User: The target is a bacterial 4a-hydroxytetrahydrobiopterin dehydratase: MVMTKEEIEKELSQIKNWYYDGKHIVRDIETKNFKETMIIVNLIAGISEAHFHHPDVEFGYKRIKIKLMTHSENGITEKDIKLAKDLENFMGKILQR

The starting antibody Fv, numbered sequentially along each chain, is: VH: QVQLVQSGAEVKKPGSSVKVSCKASGGSLFYHAVSWVRQAPGQGLEWMGWIILFFGLTNYAQKFQGRVIITADESSNTAYMELNSLKSEDTAVYYCAKAPFPFFFFGSEDDEDNGIIWGQGTMVTVSS VL: DIVLTQTPLSLPVSLGDQASISCRSSQSLLDGRGNSLLHWYLQKPGQSPKLLIYKASNRASGVPDRFSGSGSGTDFTLKISRVEAEDLGVYFCSQDTILYPQTFGAGTKLELK

Co-folded model of the target and the binder:
């Protein structure tokens, strides 16, 4: 079920570092080096595959941008929120090292 | 075909530590999750935690947080579980088990038995 | 944590009987693909658990077709159509999300009357 902007913002208040840009929920990440970038990108891939729900991911030398939406619904659904929560949980364990 | 072979039985005193090894053959552990599960005599199975060496990432059951350390060594293709501050209730058979992590880049498909393989178990006895 | 409740805890049978074991999950085990991430194991005395059924209904390799699994979401059943002597032991259900704590049912001991 597609969420309203108010519902999205409520859910995002429970996970730090994510924002809604009007289309996607978005996570911007800065990494220490390219090795960490690729480790995080592969972690994103694995977690997304476990959910069978996949973000758009842009990355470069020391930056990653994760963009989530449910394309089949043309909006943000609980699938996006659940995946974002798992991504934040596991990425945080690596990024805080 | 992957096989997991664990180190031999151990007898330990309360307050000491044990480190159980789990060596894989027939395939690398580097891209997989290795879980540790224990079973006290006459009891059910209890998950302790897992490691994925590629990520350097561990995840521990809350009950064991602070007492368990799960590590792995890529060069020896071996995972380890260390349990500290042993008590008599830690007497159990300790199992390692390989489970797939869904990495589409690494291509490990769960063709046979969902990729699940268990070691033979290691008896750890904690007694005075 | 996801609680798995098995019934019965003890199941006395005669050889040749049909046996049925239930596992109920405190929450749905469906993944996004529609799979139920519930597995069944048999553990014989002195041995490690052996996988029988994965993802609710798929028999593991080498497992005889007298074993079948059914159910979806929260309620699951393992059936043995004709119990043989080698089937005696303790049966466990387990749920397995790759990222979160695995949990197990308490076990069902299949034993002769």
């Amino acid at each position: 079920m597609v969420m309203t902007k108010e519902e999205i913002e409520k859910e995002l208040s429970q996970i730090k570092n994510w924002y809604y840009d009007g289309k996607h929920i978005v996570r911007d990440i800065e990494t220490k080096n390219f090795k960490e970038t690729m480790i995080i990108v592969n972690l994103i891939a694995g977690i997304s595959e476990a959910h069978f729900h996949h973000p758009d991911v842009e990355f470069g030398y020391k930056r990653i941008k994760i963009k989530l939406m449910t394309h089949s619904e043309n909006g943000i659904t609980e699938k996006d929120i659940k995946l974002a929560k798992d991504l934040e949980n596991f990425m945080g364990k690596i990024l805080q090292r | 075909q992957v096989q997991l072979v664990q180190s031999g039985a151990e007898v330990k005193k309360p307050g000491s530590s044990v480190k159980v090894s789990c060596k894989a053959s027939g395939g690398s552990l580097f891209y997989h999750a290795v879980s540790w599960v224990r079973q006290a005599p006459g009891q059910g199975l209890e998950w302790m935690g897992w490691i994925i060496l590629f990520f350097g990432l561990t995840n521990y059951a809350q009950k064991f947080q602070g007492r368990v350390i799960i590590t792995a060594d890529e060069s020896s293709n071996t995972a380890y579980m260390e349990l500290n501050s042993l008590k008599s209730e830690d007497t159990a058979v300790y199992y390692c088990a390989k489970a797939p992590f869904p990495f589409f880049f690494f291509g490990s498909e769960d063709d046979e038995d969902n990729g699940i393989i268990w070691g033979q178990g290691t008896m750890v006895t904690v007694s005075s | 944590d996801i609680v798995l409740t098995q019934t019965p805890l003890s199941l006395p049978v005669s050889l040749g009987d049909q046996a049925s074991i239930s596992c109920r999950s405190s929450q749905s085990l469906l993944d996004g693909r529609g799979n139920s991430l519930l597995h069944w194991y048999l553990q014989k005395p002195g041995q490690s658990p052996k996988l029988l059924i994965y993802k609710a209904s798929n028999r593991a390799s080498g497992v005889p077709d007298r074993f079948s699994g059914s159910g979806s979401g929260t309620d699951f059943t393992l059936k043995i159509s004709r119990v043989e002597a080698e089937d005696l032991g303790v049966y466990f259900c387990s749920q397995d999300t790759i990222l979160y704590p695995q949990t197990f049912g308490a076990g069902t001991k299949l034993e002769l009357k």

All structures and binding effects here are computed, not measured.

Step 1 makes VH F105H and VL T97N. Phe105 touches target Asn42, while Thr97 has no steady contact. What is the expected outcome?

Model: Binding likely improves, so this becomes the incumbent. Neither new residue holds the target, but VH Phe55 gains target Ile39 and Ile94, and VH Leu57 gains Phe90. The benefit may be indirect, through better seating of CDR-H2.

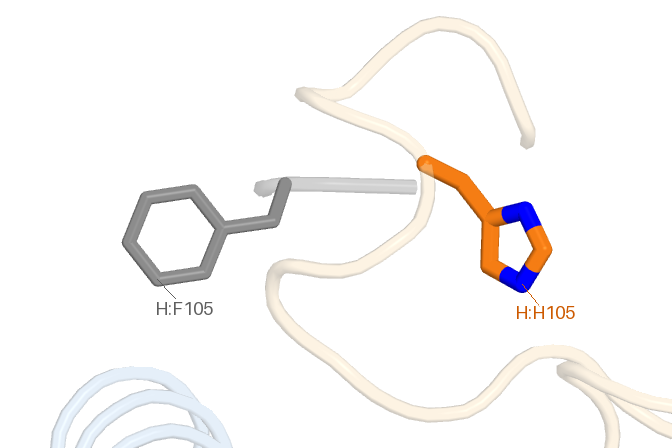
VH F105H, with the old binder overlaid on the new pose and no target residue near enough to draw; close-ups show old side chains gray, new ones orange and target residues blue. Each close-up shows one of several predicted models, with close polar atoms joined by dashes; a bond that most other predictions lack is treated as absent in the text.

User: Step 2 introduces VH G56D, VH P102T and VL L99N. Gly56's backbone hydrogen-bonds to target Arg97, Pro102 touches Glu49 and Ala50, and Leu99 meets Ile47, Ala50 and Phe90. Is binding predicted to drop?

Model: Yes, sharply, and no reliable pose emerges. Polar asparagine probably suits that hydrophobic patch poorly, though any of the substitutions could be responsible.

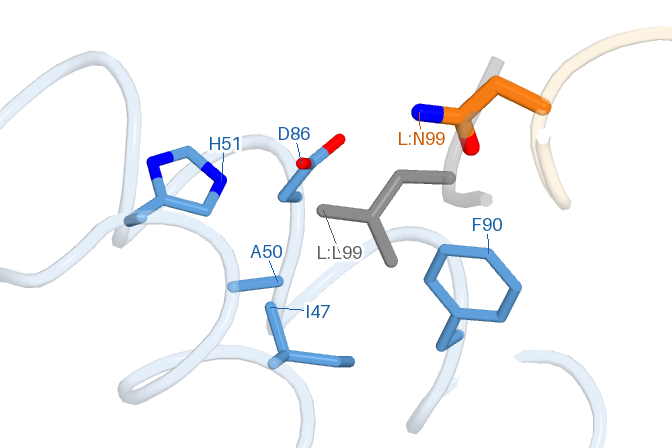
VL L99N with target Ile47, Ala50, His51, Asp86 and Phe90.

User: Step 3 combines VH W50L, VL R33T and VL L99I. Trp50 rests on target Phe90, Arg33 salt-bridges Glu49 and touches Phe52, and Leu99 is as before. Does this variant lose affinity?

Model: Yes, a large loss is predicted, with no dependable pose. Removing both an aromatic contact and a charge pair may be too costly.

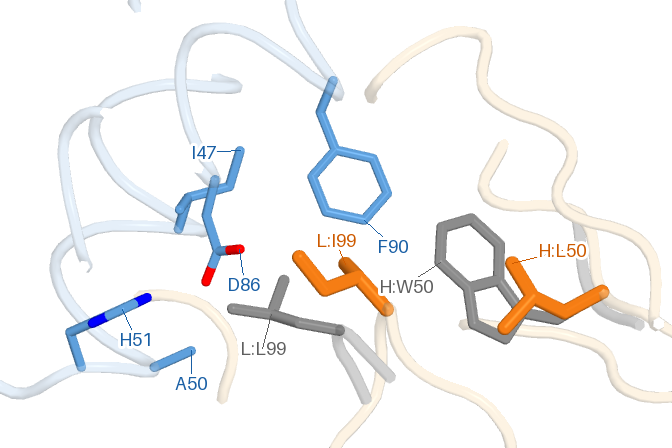
VL L99I and VH W50L, overlaid on the earlier pose, with target Ile47, Ala50 and Phe90.

User: Step 4 is VH T58W and F103V. Thr58's backbone hydrogen-bonds to target Lys93, and Phe103 lies against Ala45 and Glu49. How should it compare with the incumbent?

Model: Binding is likely impaired. Trp58 only grazes target Lys93, and Val103 touches Ala45 and Gly46 but misses Glu49, perhaps being too short. VH Phe55 also loses target Ile39, Ile94 and a backbone hydrogen bond to Arg97.

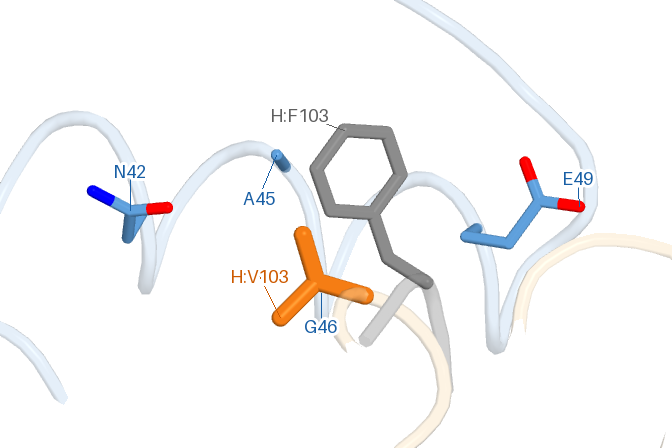
VH F103V with target Asn42, Ala45, Gly46 and Glu49.

User: Suppose step 5 introduces VH F54Y and F104L, where both phenylalanines touch target Asn42. Is binding predicted to fall?

Model: No, it's predicted to rise, making this the incumbent. Tyr54 keeps target Asn42, adds a hydrogen bond to it and reaches Ile39. Leu104 has no steady contact, VH Phe55 loses Ile39, and VH Pro102 loses Ala50. Tyrosine's ability to both pack and hydrogen-bond plausibly helps, although its effect isn't isolated.

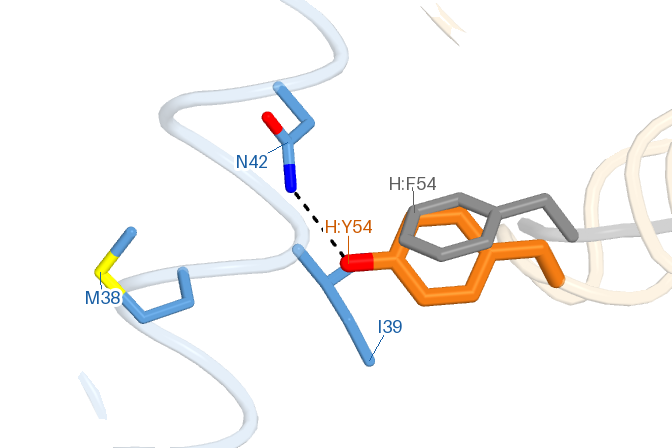
VH F54Y with target Met38, Ile39 and Asn42.

User: Step 6 pairs VH Y31D with VL R33Y. Tyr31 has no stable contact, while Arg33 holds target Glu49 and Phe52. Is affinity lost?

Model: Yes, predicted affinity falls steeply. Asp31 brushes target Lys35, and Tyr33 keeps both partners but trades the salt bridge for a hydrogen bond. The pose shifts, costing VH Trp50 its Phe90 contact and VH Tyr54 its hydrogen bond. The charge pair may help anchor the orientation.

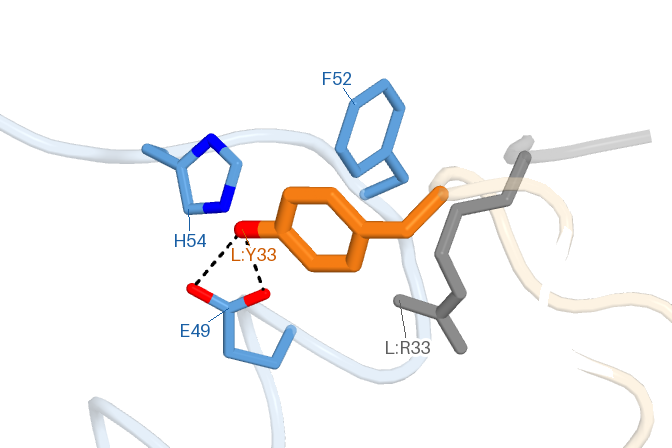
VL R33Y with target Glu49, Phe52 and His54.

User: Step 7 makes VH Y54F, VH G115L and VL R33Q. Tyr54 engages target Ile39 and Asn42, Gly115 has no steady partner, and Arg33 pairs with Glu49. What is expected?

Model: Binding likely weakens. Phe54 keeps only its packing against target Asn42, and Leu115 stays off the interface. Gln33 retains Phe52 and hydrogen-bonds to Glu49, but lacks charge. Either the missing hydroxyl or the missing charge could explain the decline.

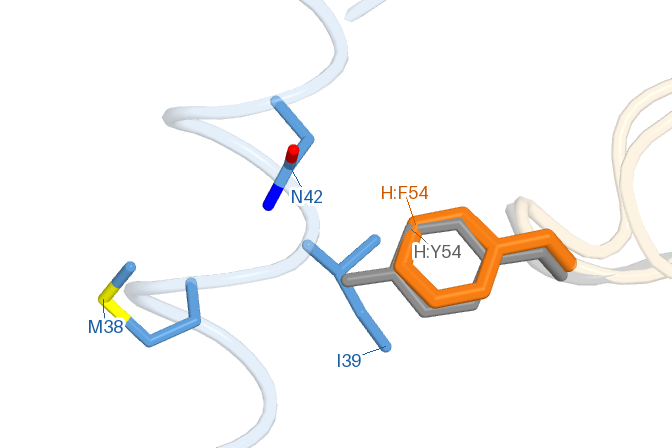
VH Y54F with target Met38, Ile39 and Asn42.

User: Step 8 brings VH Y54Q, VL R33W and VL L99F. Tyr54 holds target Ile39 and Asn42, Arg33 holds Glu49 and Phe52, and Leu99 covers Ile47, Ala50 and Phe90. Is a drop predicted?

Model: Yes, binding is predicted to drop. Gln54 scarcely reaches target Asn42, and Trp33 keeps both partners but hydrogen-bonds to Glu49's backbone. Phe99 adds His51 and Asp86, while VH Pro102 and Phe103 lose Glu49. The extra bulk apparently doesn't compensate for what is lost.

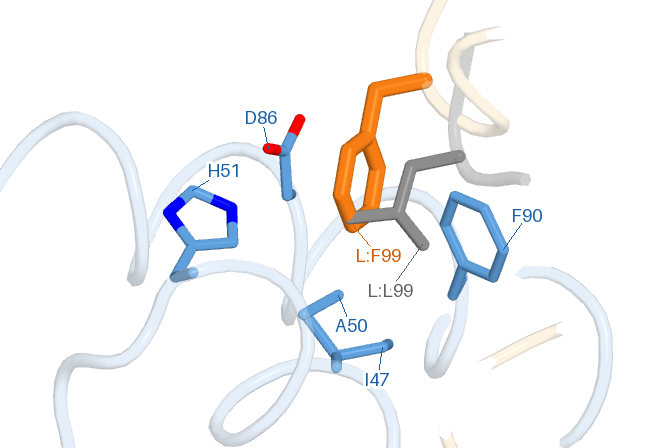
VL L99F with target Ile47, Ala50, His51, Asp86 and Phe90.

User: Step 9 is VH F55L, L57F and P102Q. Phe55 touches target Asn42 and Leu43, Leu57 touches Phe90 and Lys93, and Pro102 touches Gly46 and Glu49. Does affinity suffer?

Model: Yes, the computed loss is large. Phe57 adds target Leu43 and Ile94, but Leu55 loses Leu43 and Gln102 makes no lasting contact. The pose moves and VH Tyr54's hydrogen bond breaks, suggesting a poorer fit against the helices.

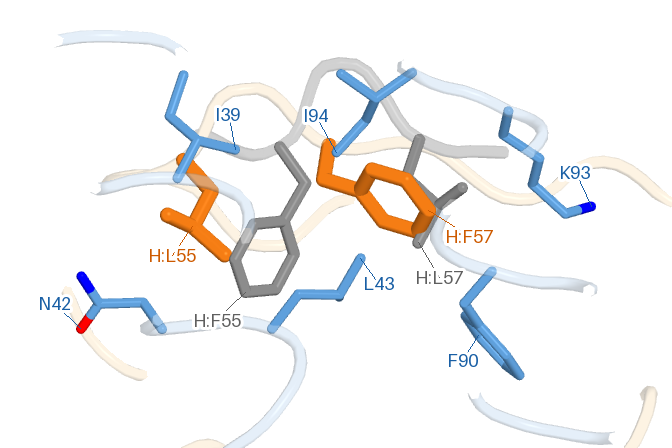
VH L57F and F55L with target Asn42, Leu43, Phe90, Lys93 and Ile94.

User: Step 10 makes VH A33R and A99S. Neither alanine steadily touches the target. How should binding compare?

Model: It is likely comparable, and the incumbent stays. Neither new side chain engages the target, which may explain the tolerance, although VL Tyr100 loses its packing against target Asp86.

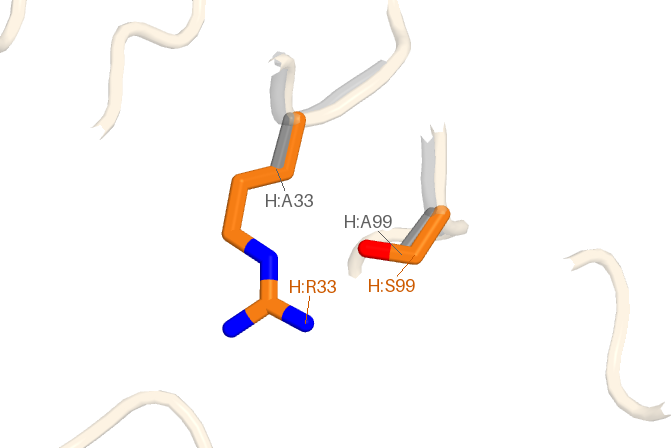
VH A33R and A99S, with no target residue near enough to draw.

User: Assume step 11 introduces VH Y54G, F55L and N59W. Tyr54 and Phe55 together cover target Ile39, Asn42 and Leu43, and Asn59 touches Phe90. Is binding predicted to decline?

Model: Yes, greatly. Gly54 loses its contacts and Leu55 keeps only target Asn42. Trp59 reaches Phe90 and Lys93, but VL Tyr100 releases Asp86. Stripping two adjacent rings from this helix face is a plausible cause.

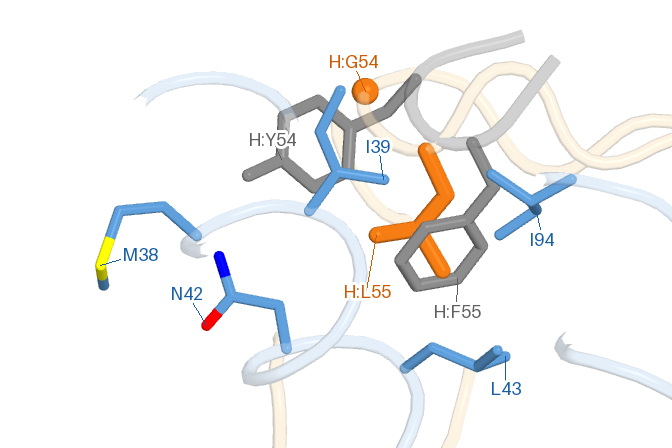
VH F55L and Y54G with target Ile39, Asn42 and Leu43.

User: Step 12 pairs VH F55L with L57D. Phe55 meets target Asn42 and Leu43, and Leu57 meets Phe90 and Lys93. Does it lose affinity?

Model: Yes, heavily in the prediction, and the pose becomes uncertain. Burying aspartate beside target Phe90 is probably costly even with Lys93 nearby, but F55L also appears in other strongly impaired variants.

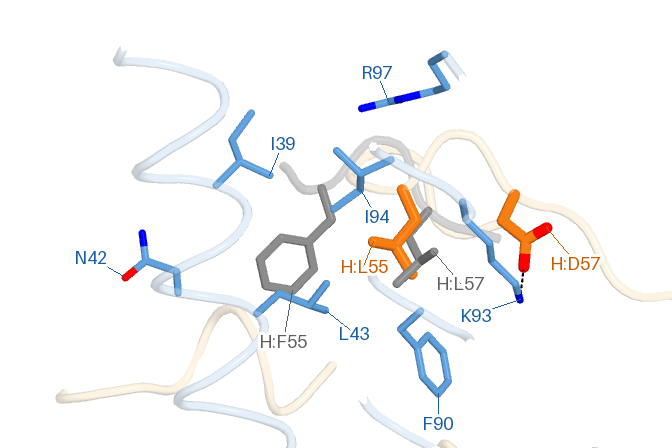
VH F55L and L57D with target Asn42, Leu43, Phe90 and Lys93.

User: Step 13 makes VH L53Q, F103M and G115S. Only Phe103 has steady contacts, with target Ala45 and Glu49. What is the expected result?

Model: Binding likely improves, giving a new incumbent. Met103 spans target Ala45, Gly46 and Glu49, while Gln53 and Ser115 stay clear. Flexible methionine may follow the helix better than a rigid ring or short valine, though the other substitutions could contribute.

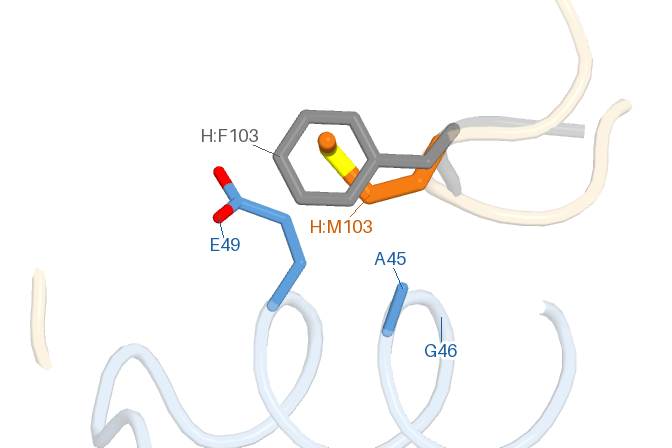
VH F103M with target Ala45, Gly46 and Glu49.

User: Step 14 introduces VH P102G and VL Y100F. Pro102 sits against target Gly46 and Glu49, and Tyr100 touches and hydrogen-bonds to Asp86. Is binding predicted to drop?

Model: Yes, by a wide margin. Both positions lose their contacts, VH Met103 loses target Gly46 and Glu49, and VL Leu99 loses Phe90. Glycine may loosen the loop, while phenylalanine lacks the hydroxyl for that hydrogen bond.

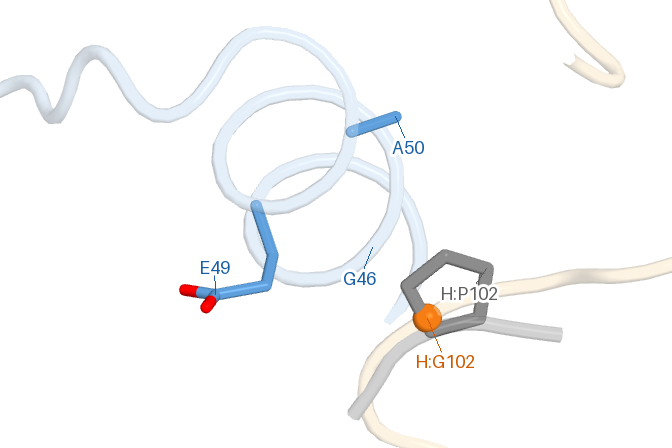
VH P102G with target Gly46, Glu49 and Ala50.

User: Step 15 combines VH F101V, VH L104P and VL D31I. Phe101 covers target Leu43 and Gly46, Leu104 grazes Asn42, and Asp31 grazes Ala50. Is affinity lost?

Model: Yes, a major loss is predicted. Val101 disengages, Pro104 meets target Ala45, and Ile31 only skims Ala50, His51 and Phe52. VH Pro102 loses both partners and VH Met103 loses Ala45, suggesting that the smaller side chain or added proline unsettles CDR-H3.

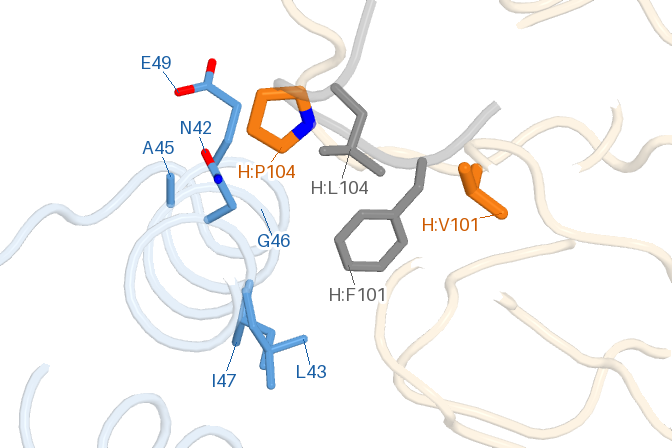
VH F101V and L104P with target Asn42, Leu43, Ala45 and Gly46.

User: Step 16 is VH N59D, VH P102F and VL L99M. Asn59 hydrogen-bonds to target Lys93, Pro102 touches Gly46 and Glu49, and Leu99 touches Ile47, Ala50 and Phe90. How should it fare?

Model: Binding is likely much impaired. Asp59 gains a salt bridge to target Lys93, but Phe102 has no steady contact, and Met99 trades Ile47 and Ala50 for Asp86. VH Phe101 also loses Gly46. Disrupted packing seemingly outweighs the new charge pair.

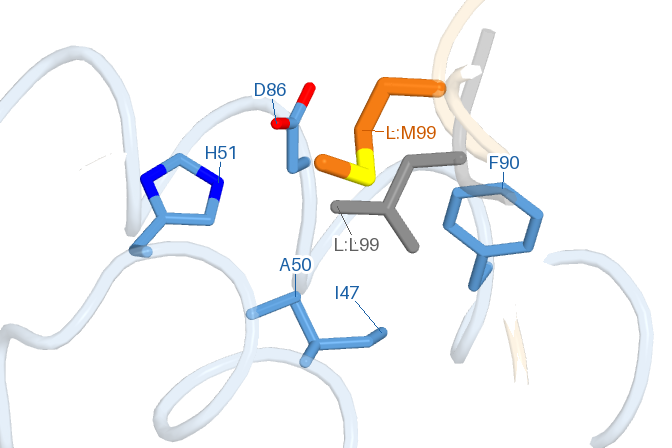
VL L99M with target Ile47, Ala50, His51, Asp86 and Phe90.

User: Which design is best overall?

Model: The step 13 design, which carries the substitutions from steps 1, 5 and 13. It is predicted to bind far better than the start, with a confidently modelled interface: VH: QVQLVQSGAEVKKPGSSVKVSCKASGGSLFYHAVSWVRQAPGQGLEWMGWIIQYFGLTNYAQKFQGRVIITADESSNTAYMELNSLKSEDTAVYYCAKAPFPMLHFGSEDDEDNSIIWGQGTMVTVSS VL: DIVLTQTPLSLPVSLGDQASISCRSSQSLLDGRGNSLLHWYLQKPGQSPKLLIYKASNRASGVPDRFSGSGSGTDFTLKISRVEAEDLGVYFCSQDNILYPQTFGAGTKLELK

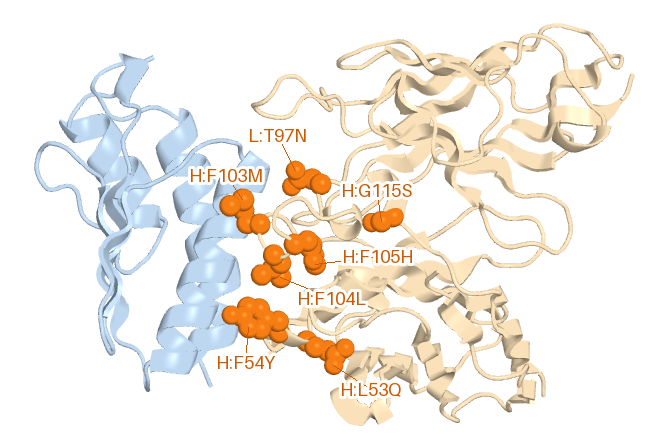
The final complex, target pale blue and binder pale orange, with side chains that differ from the start as orange spheres.

User: What does this target want from a binder?

Model: The predictions favor close hydrophobic packing against its helices. VH Tyr54 and Phe55 cover target Ile39, Asn42 and Leu43. VH Phe101, compact Pro102 and flexible Met103 fit around target Gly46. VH Trp50, VH Leu57 and VL Leu99 surround target Phe90, with Leu99 also reaching Ile47 and Ala50.

They also favor specific polar partners: positive VL Arg33 for target Glu49, tyrosines at VH 54 and VL 100 for Asn42 and Asp86, VH Asn59 for Lys93, and the VH Gly56 backbone for Arg97.

They disfavor replacing VH Pro102 or VL Arg33, shrinking VH Trp50, Tyr54, Phe55 or Phe101, and putting polar groups at VH 57 or VL 99. Because every step combines substitutions, these preferences for individual positions remain inferences.